# Fitting a minibinder to a thioesterase domain

How does a small helical protein grip a surface that is only partly greasy? The site on our target, a thioesterase domain-containing protein, mixes methionine, valine and tryptophan with glutamines, histidines and acidic side chains. A binder has to cover the nonpolar patches without stranding the polar groups between them.

Target sequence: MNQSGTSQQALMGYHELLGMHVVEWQAGRAVVELTIEPKHLNRSGNVHGGVLASMLDSTLSLAGLHCDVPGNIRRGMTLSLTTTFVGPARQGVLRATGTLRGGGQKTYMTSGEIVDEQGNLVAIGEGAFRRRSGSESAEGMPDRQSQLSHSQLRQSKLEEPAE

Starting binder, 76 residues: MSYAEKSRAEAKKRLKKYLEKMKENGASEEDIKELYNLLKKGSKGAAALFALGAMFGLTQSEVEMLYSAWYRLQQQ

Modelled complex:
């Protein structure tokens, strides 16, 4: 059954919503940055805790989902996420680092932190995640939605408006 | 060099790295133009973007890092 739905689209949408961008993603490790903008700040001028938790949720999840095969994907879902807020953040770039710590092929655990540009600790976290069916190995599985969308997009390019 | 300037420079390097990988794997000028069109669509173009990258040898993470690099360069 089609399980892929919009998993790659959801990651990019989350990316666009918060302004997060992936700067490193390899087996067992991911690094995500976010440039602080007014939309991230609470009334006191500090980054909302929810923004920090979202950075950790994304980064810690990615650390266990690296896929080795072009055209294939791995999907996961969060089972639990714990975030401890350590220091304030007000401006500049935040960097979240996530590292795979344990688990098996189906359930995995990661931990990590968010630091500011000076290396000051902003938040720490850990989580447990589940790899969806077909994602248990680094091979992953074909992303049927990407294949269908690419074919449809190529066909529609014949009607591109002129500028 | 400020952190922002370093961040942009690293994004340029990553974008160039993955574009060159696609070209080495046979991507034409037309394919690169299609890539930029898909990047501009953001999440609406994600499925097609990953399919295009895969066609030229990019993994899921490489496509994500390529998009992220391009996205970073659209910011201040």
């Amino acid at each position: 059954m089609n399980q892929s739905g919009t998993s790659q689209q959801a990651l990019m949408g989350y990316h666009e919503l918060l302004g997060m961008h992936v700067v490193e993603w390899q087996a067992g490790r991911a690094v995500v940055e976010l440039t602080i903008e007014p939309k991230h700040l609470n009334r006191s001028g500090n980054v909302h805790g929810g923004v920090l938790a979202s950075m950790l949720d994304s980064t810690l999840s990615l650390a266990g989902l690296h896929c080795d095969v072009p055209g294939n994907i791995r999907r996961g879902m969060t089972l639990s996420l714990t975030t401890t807020f350590v220091g304030p953040a007000r401006q500049g770039v935040l960097r979240a680092t996530g590292t795979l710590r344990g688990g098996g092929q189906k359930t995995y655990m990661t931990s990590g932190e968010i630091v500011d540009e000076q290396g000051n600790l902003v938040a720490i976290g850990e989580g447990a995640f589940r790899r969806r069916s077909g994602s248990e190995s680094a091979e992953g599985m074909p992303d049927r939605q990407s294949q269908l969308s690419h074919s449809q997009l190529r066909q529609s390019k014949l009607e591109e408006p002129a500028e | 060099m400020s952190y922002a300037e370093k961040s942009r420079a690293e994004a340029k390097k990553r974008l160039k790295k993955y574009l060159e990988k696609m070209k080495e794997n046979g991507a034409s000028e037309e394919d690169i133009k299609e890539l930029y069109n898909l990047l501009k669509k953001g999440s609406k173009g994600a499925a097609a973007l990953f399919a295009l990258g895969a066609m030229f040898g990019l993994t899921q993470s490489e496509v994500e890092m390529l998009y992220s690099a391009w996205y970073r360069l659209q910011q201040q």

All structures and outcomes here are computed, with no lab measurement behind them. Every mutation is in the binder, and each mutant is compared with its parent, the best design up to that point.

## Ser7→Asn

What does Ser7→Asn do to the interaction with the target? It is predicted to loosen it sharply. Ser7, in helix 1, only grazes the target's Glu33, and the mutant has no reliable bound structure. So faint a contact does not explain the loss.

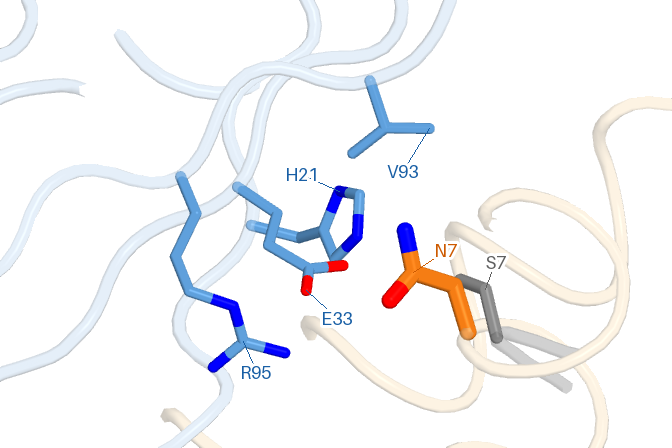
Ser7→Asn overlaid on the parent's pose near target Glu33 and Arg95, with the old side chain gray, the new one orange and target residues blue. These views use one predicted model apiece and draw its polar contacts as dashes; the discussion ignores those that don't recur across predictions.

## Glu64→Gln

Is Glu64→Gln an upgrade or a downgrade for binding? A large predicted downgrade. Glu64, in helix 4, lies against the target's Leu11, Val22 and Trp25. Glutamine keeps the shape and drops the charge, yet no convincing complex emerges, for reasons these contacts leave unclear.

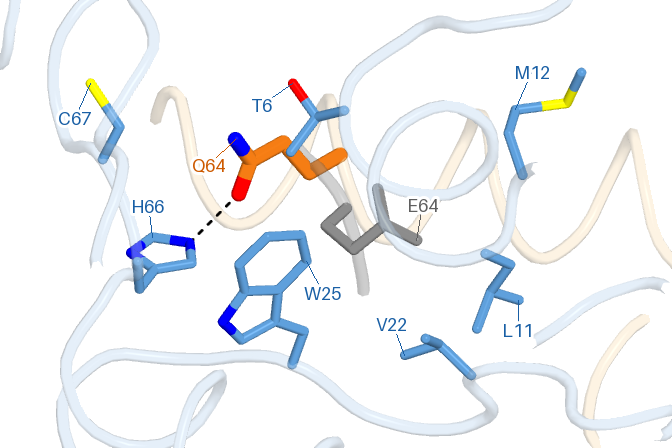
Glu64→Gln with target Leu11, Val22 and Trp25.

## Glu34→Leu, Met65→Ile and Ser68→Gln

What happens to affinity with Glu34→Leu, Met65→Ile and Ser68→Gln? Predicted affinity falls steeply, and the binder's placement becomes uncertain. Glu34 has no stable contact, but Met65 rests on the target's Glu24, and Ser68 hydrogen-bonds to the backbone of target Val22. A longer glutamine may crowd that strand, though the blame cannot be separated.

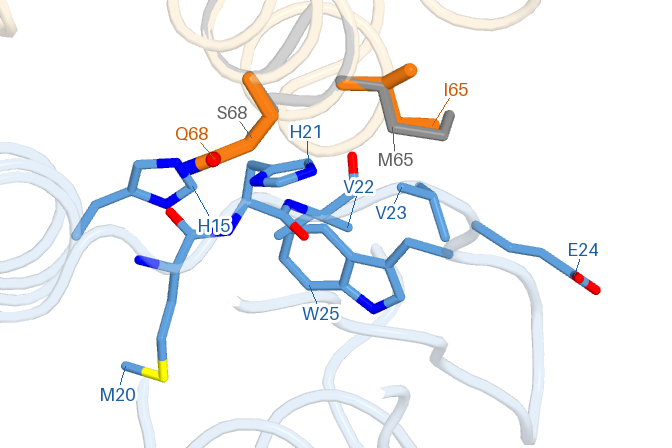
Ser68→Gln and Met65→Ile overlaid on the parent's pose near target Val22 and Glu24.

## Gln60→Met

How does Gln60→Met affect the interaction? It weakens it greatly in the prediction, leaving no dependable pose. Gln60, in helix 4, nestles among the target's Gln8, Trp25 and Ile73 and hydrogen-bonds to its Arg74 backbone. Methionine has similar reach but lacks the amide, suggesting that a polar tip matters here.

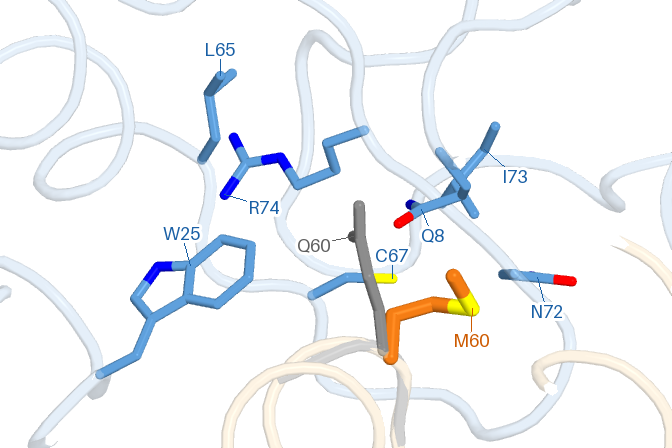
Gln60→Met overlaid on the parent's pose near target Gln8, Trp25, Ile73 and Arg74.

## Phe50→Leu, Ala51→Val and Leu58→Arg

Are Phe50→Leu, Ala51→Val and Leu58→Arg a step up or down? A long step down in predicted binding, with no settled complex. In helix 3, Phe50 covers the target's Gln8 and Met12, and Ala51 meets its Ser146 and His150. Leu58 merely skims a target loop. Losing the ring or enlarging the alanine could each spoil the fit.

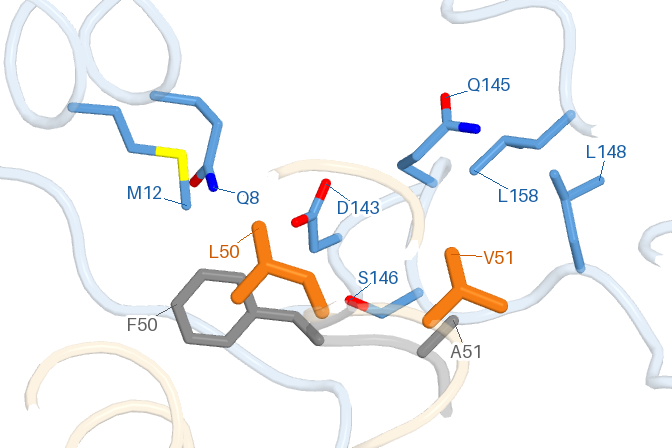
Ala51→Val and Phe50→Leu with target Gln8, Met12 and Ser146.

## Tyr3→Lys, Leu52→Ser and Thr59→Leu

Where does affinity go with Tyr3→Lys, Leu52→Ser and Thr59→Leu? Far down, by the prediction, and the docking is unresolved. Tyr3 lies on the target's Val93 and Glu117 and hydrogen-bonds to its Glu33 and Arg95. Thr59 touches target Asp68 and Pro70. Leu52 has no lasting target contact but might support the fold, so all three are suspects.

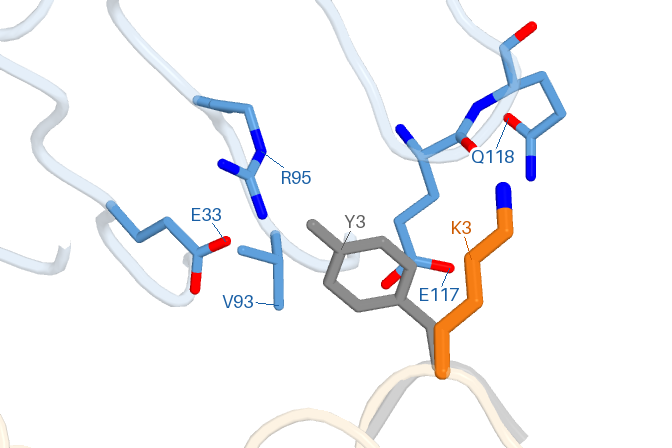
Tyr3→Lys overlaid on the parent's pose near target Glu33, Val93, Arg95 and Glu117.

## Tyr71→Arg

What does Tyr71→Arg do to the interaction? It is expected to loosen it severely, and the mutant cannot be placed with confidence. Tyr71, in helix 4, sits against the target's His15 and Gly19. A flexible, charged chain is probably a poor replacement for a flat ring there.

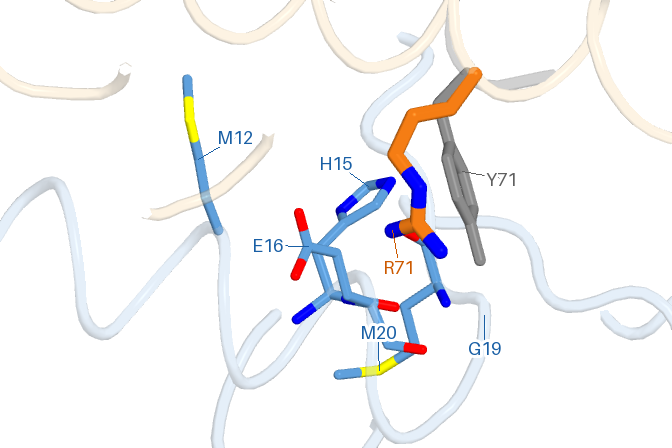
Tyr71→Arg overlaid on the parent's pose near target His15 and Gly19.

## Ala47→Asn

Is Ala47→Asn an upgrade or a downgrade? A predicted upgrade, and the mutant becomes the parent. Ala47, in helix 3, touches the target's Gln145 and makes a backbone hydrogen bond to its Ser146. Asparagine keeps only the Gln145 contact, and others fade too, including binder Leu49 on target Met12. An amide plausibly suits these polar surroundings, but the contacts do not account for the gain.

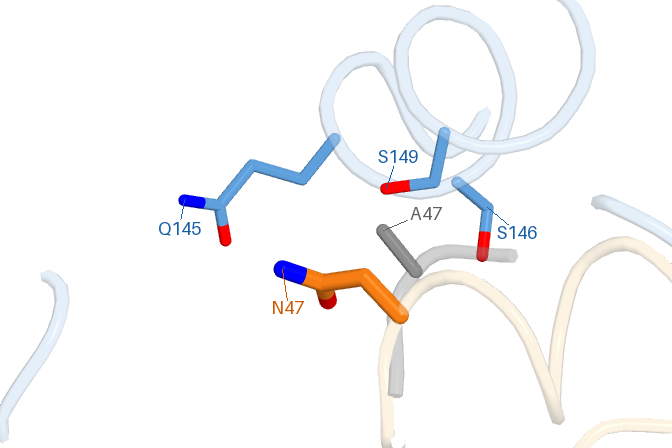
Ala47→Asn with target Gln145, Ser146 and Ser149.

## Phe50→Trp, Ala54→Thr and Glu64→Asn

What happens to affinity with Phe50→Trp, Ala54→Thr and Glu64→Asn? Computed affinity drops heavily, with no trustworthy pose. In this parent, Phe50 brushes the target's Ser146, Ala54 brushes its Pro70 and Gly71, and Glu64 lies on its Val22 and Trp25. Two side chains grow while another shortens, and any of them could be responsible.

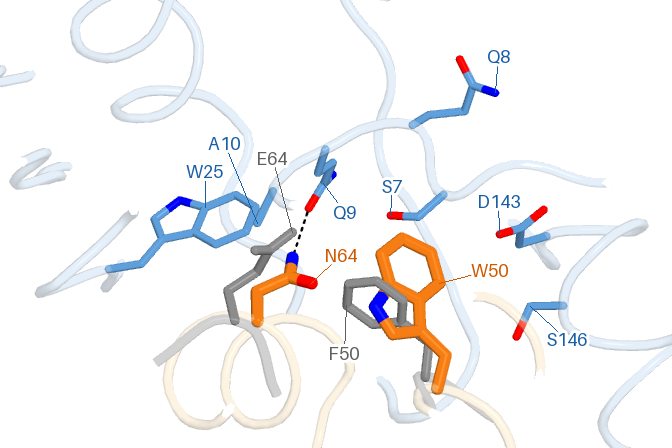
Glu64→Asn and Phe50→Trp with target Gln8, Trp25 and Ser146.

## Tyr67→Met

How does Tyr67→Met change the interaction? It loosens it substantially in the model. Tyr67, in helix 4, makes only glancing contact with the target's Glu16, while methionine settles against target Met12. That sounds like a good trade, so the contacts miss something, perhaps the ring's rigid shape.

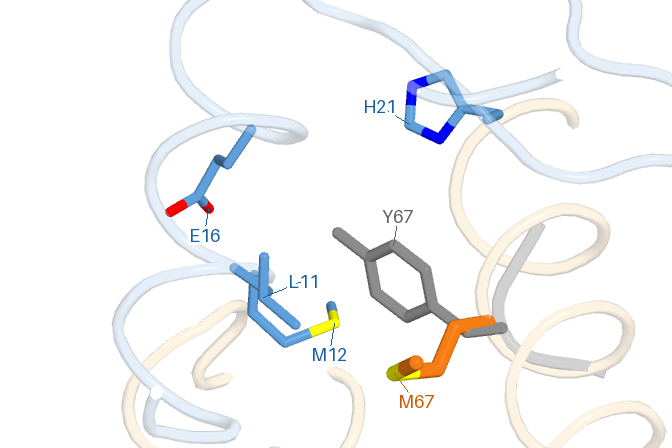
Tyr67→Met with target Met12, Glu16 and His21.

## Ala48→Val, Ala54→Asp and Ser61→Val

Do Ala48→Val, Ala54→Asp and Ser61→Val make a better or worse binder? A worse one, as predicted. Val48 reaches the target's Leu153, and Asp54 hydrogen-bonds to its Gly71 backbone. Val61 still touches target Trp25 and His66, without serine's hydrogen bond to the latter. Meanwhile, binder Gln60 leaves target Trp25 and Glu64 leaves target Val22, so the added bulk may displace helix 4.

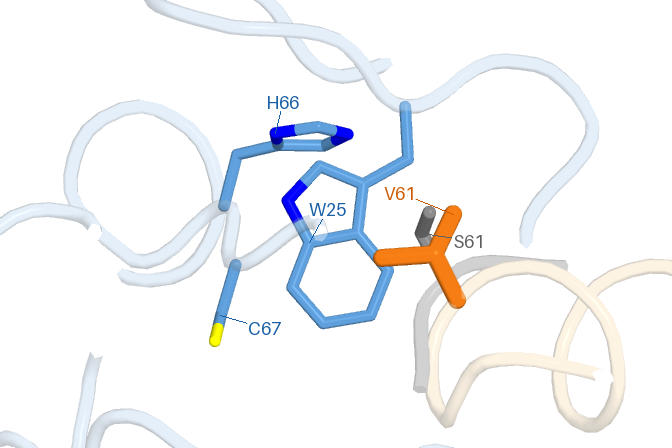
Ser61→Val with target Trp25, His66 and Cys67.

## Leu35→Val

What happens to affinity when Leu35→Val is introduced? Predicted affinity rises, making this the new parent. Neither side chain at this helix 2 position holds a contact with the target. Elsewhere, binder Asn47 trades the target's Gln145 for a hydrogen bond to its Gln9 backbone, and Phe50 gains target Gly71 and Ile73. The smaller residue may let helix 3 seat differently.

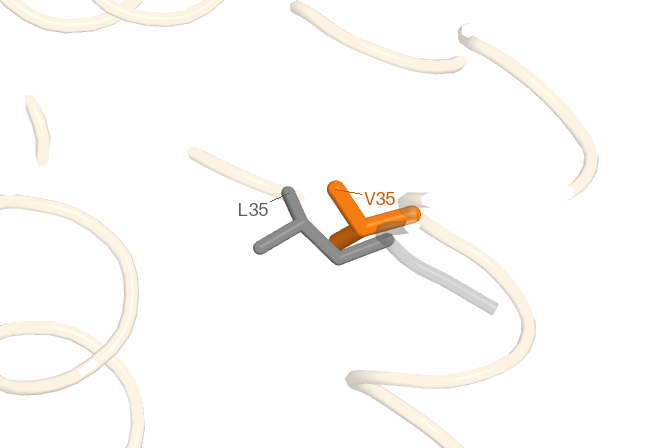
Leu35→Val, with no target residue close enough to draw.

## Glu64→His

What does Glu64→His do to the interaction? Nothing notable: predicted binding holds, and the parent stays. Glutamate hydrogen-bonds to the target's His15 and touches its Val22 and Trp25. Histidine bonds to target Gln8 instead and lies against Leu11, Met12 and Trp25. The exchange seems about even, and implies that a negative charge is not essential.

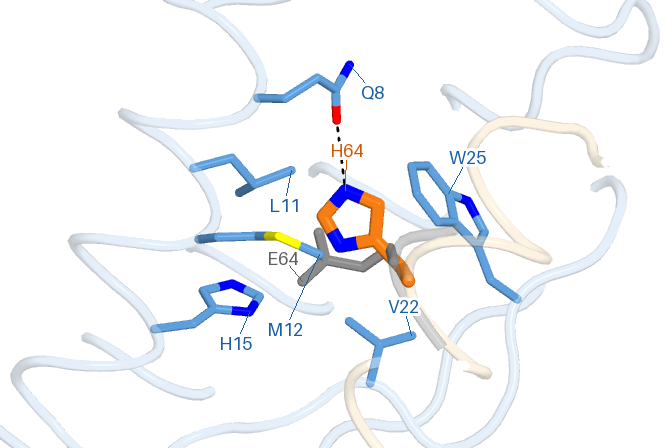
Glu64→His with target Gln8, Leu11, Met12, His15 and Trp25.

## Ser43→Asn, Lys44→Gln and Met65→Tyr

Are Ser43→Asn, Lys44→Gln and Met65→Tyr an upgrade or a downgrade? A major predicted downgrade, with no clear binding mode. Ser43, in helix 3, touches the target's Met12 and hydrogen-bonds to its Glu16 through both side chain and backbone. Lys44 just reaches target Gln9, while Met65 covers target Val22 and Glu24. Disturbing the serine is one plausible cause among several.

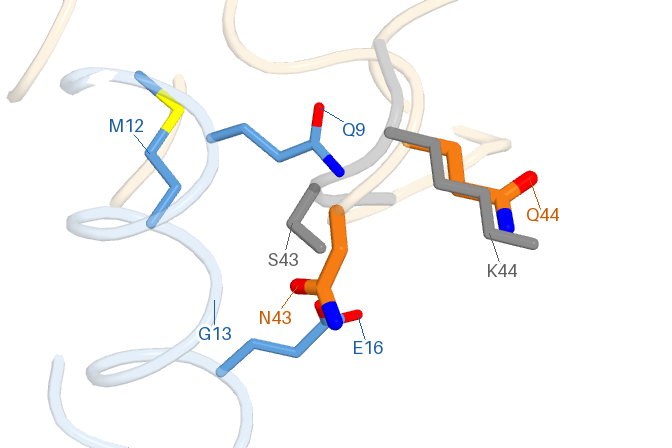
Ser43→Asn and Lys44→Gln overlaid on the parent's pose near target Gln9, Met12 and Glu16.

## Ala54→Val

How does affinity respond to Ala54→Val? It falls a long way in the prediction. Ala54, in helix 3, lightly touches the target's Pro70 and Gly71, and valine presses on Gly71. Threonine and aspartate here also belonged to poorer mutants, so this loop may leave little room beyond a methyl group.

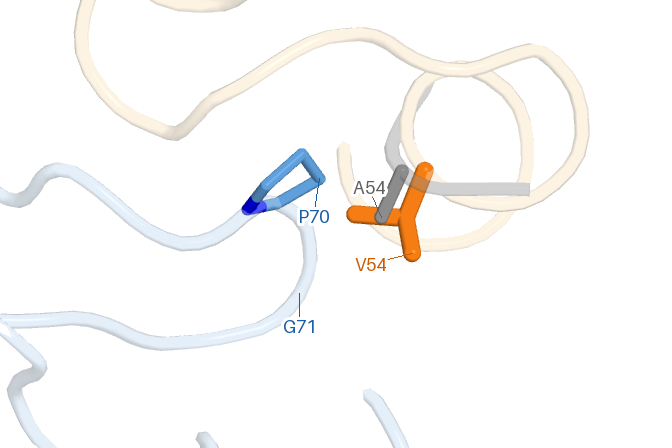
Ala54→Val with target Pro70 and Gly71.

## Ser61→Ala, Glu64→His and Ser68→Ala

What do Ser61→Ala, Glu64→His and Ser68→Ala do to the interaction? They are predicted to tighten it, and all three carry forward. Ala61 stays on the target's Trp25 but gives up the hydrogen bond to its His66. Ala68 moves from target His21 and Val22 to Val23, also shedding a hydrogen bond. His64 repeats its earlier contacts.

Since histidine alone was neutral, the gain presumably needs one or both alanines, possibly together with it. Alanine favors helices and buries no hydroxyl, which may suit this strand surface.

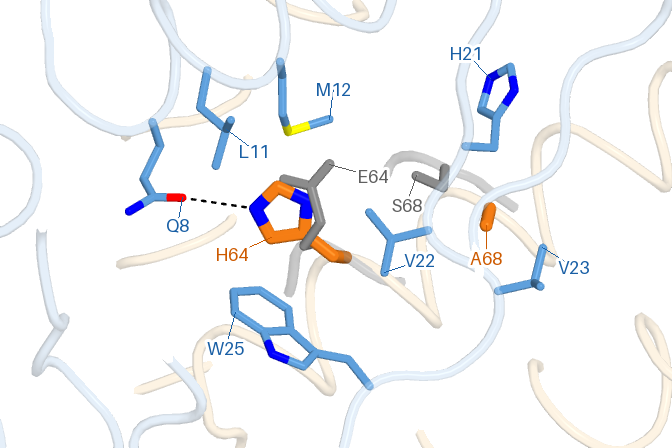
Glu64→His and Ser68→Ala with target Gln8, Met12, Val23 and Trp25.

## Ser43→Asp

Is Ser43→Asp a step up or down for binding? A big predicted step down. Aspartate keeps the backbone hydrogen bond to the target's Glu16 and gains one to its Gly13, but replaces serine's hydroxyl with a negative charge beside that glutamate. Repulsion is the likely problem. Binder Asn47 also loses its bonds to the backbone of target Gln8 and Gln9.

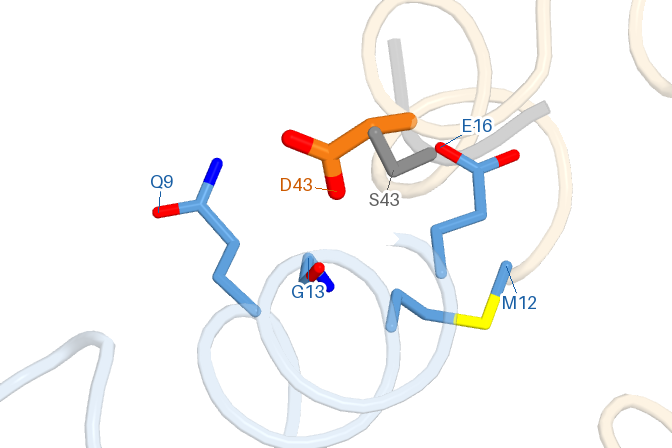
Ser43→Asp with target Met12, Gly13 and Glu16.

## Asn47→Leu, Phe50→Arg and Ala61→Ile

What happens to affinity with Asn47→Leu, Phe50→Arg and Ala61→Ile? Modelled affinity plunges, and no credible complex remains. Leucine cannot make Asn47's hydrogen bonds to the target's Thr6 and its Gln8 and Gln9 backbone. Arginine replaces a ring tucked among target Gln8, Gly71, Ile73, Asp143 and Ser146, and isoleucine adds bulk at target Trp25. Their separate costs are unknown.

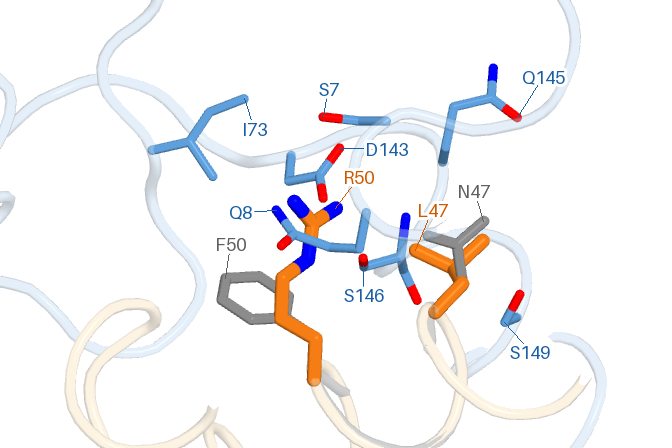
Asn47→Leu and Phe50→Arg overlaid on the parent's pose near target Gln8, Ile73 and Ser146.

## Tyr3→Phe

How does Tyr3→Phe affect the interaction? It holds about steady in the prediction, so the parent keeps its tyrosine. Phenylalanine loses the hydrogen bond to the target's Glu33 but still lies on its Val93 and Glu117. The hydroxyl appears dispensable.

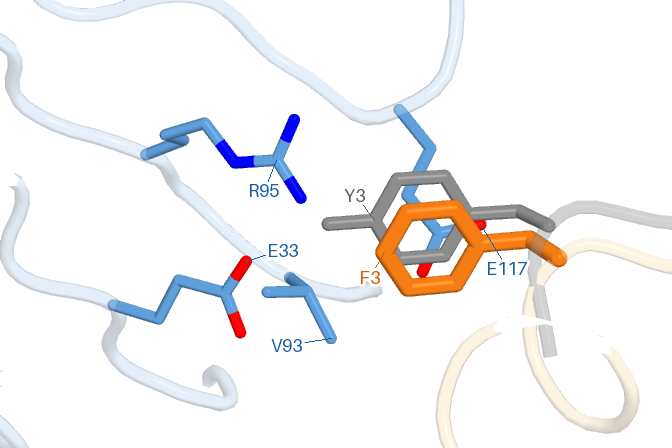
Tyr3→Phe with target Glu33, Val93 and Glu117.

## What this target wants

The best design combines Leu35→Val, Ala47→Asn, Ser61→Ala, Glu64→His and Ser68→Ala. Its modelled interface is confident, and its predicted binding is far better than the starting binder's.

Final sequence: MSYAEKSRAEAKKRLKKYLEKMKENGASEEDIKEVYNLLKKGSKGANALFALGAMFGLTQAEVHMLYAAWYRLQQQ

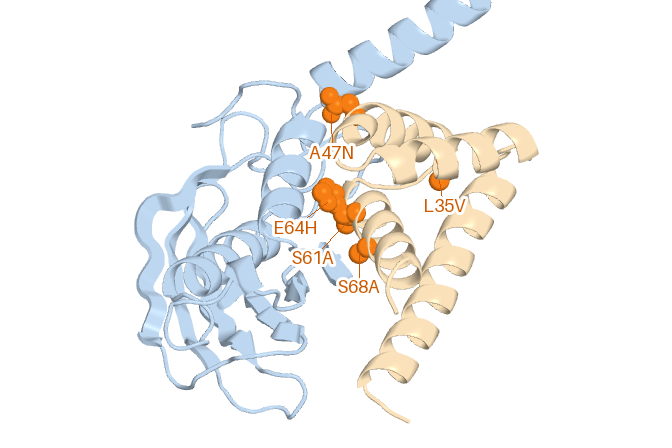
The final complex, with the target pale blue, the binder pale orange and side chains that differ from the start as orange spheres.

Binder helices 3 and 4 carry most of the interface. In helix 3, the predictions favor a small, uncharged Ser43 beside the target's Glu16, an Asn47 amide facing its Thr6 and nearby backbone, and a small Ala54 at its Pro70 loop. Phe50 makes broad contact, though it was never changed alone.

In helix 4, they favor a polar Gln60 and either histidine or glutamate at 64, both against the target's Trp25. Alanines at 61 and 68 work in combination with His64, and tyrosines at 67 and 71 meet the target's His21. Outside these helices, either tested ring serves at binder position 3, Ser7 is best left alone, and Val35 seems to help indirectly.

The predictions argue against negative charge beside the target's Glu16, bulk against its Gly71, glutamine at binder position 64, and flexible replacements for the helix 4 rings. New contacts alone are a poor guide, since several mutants gain them while their predicted binding weakens.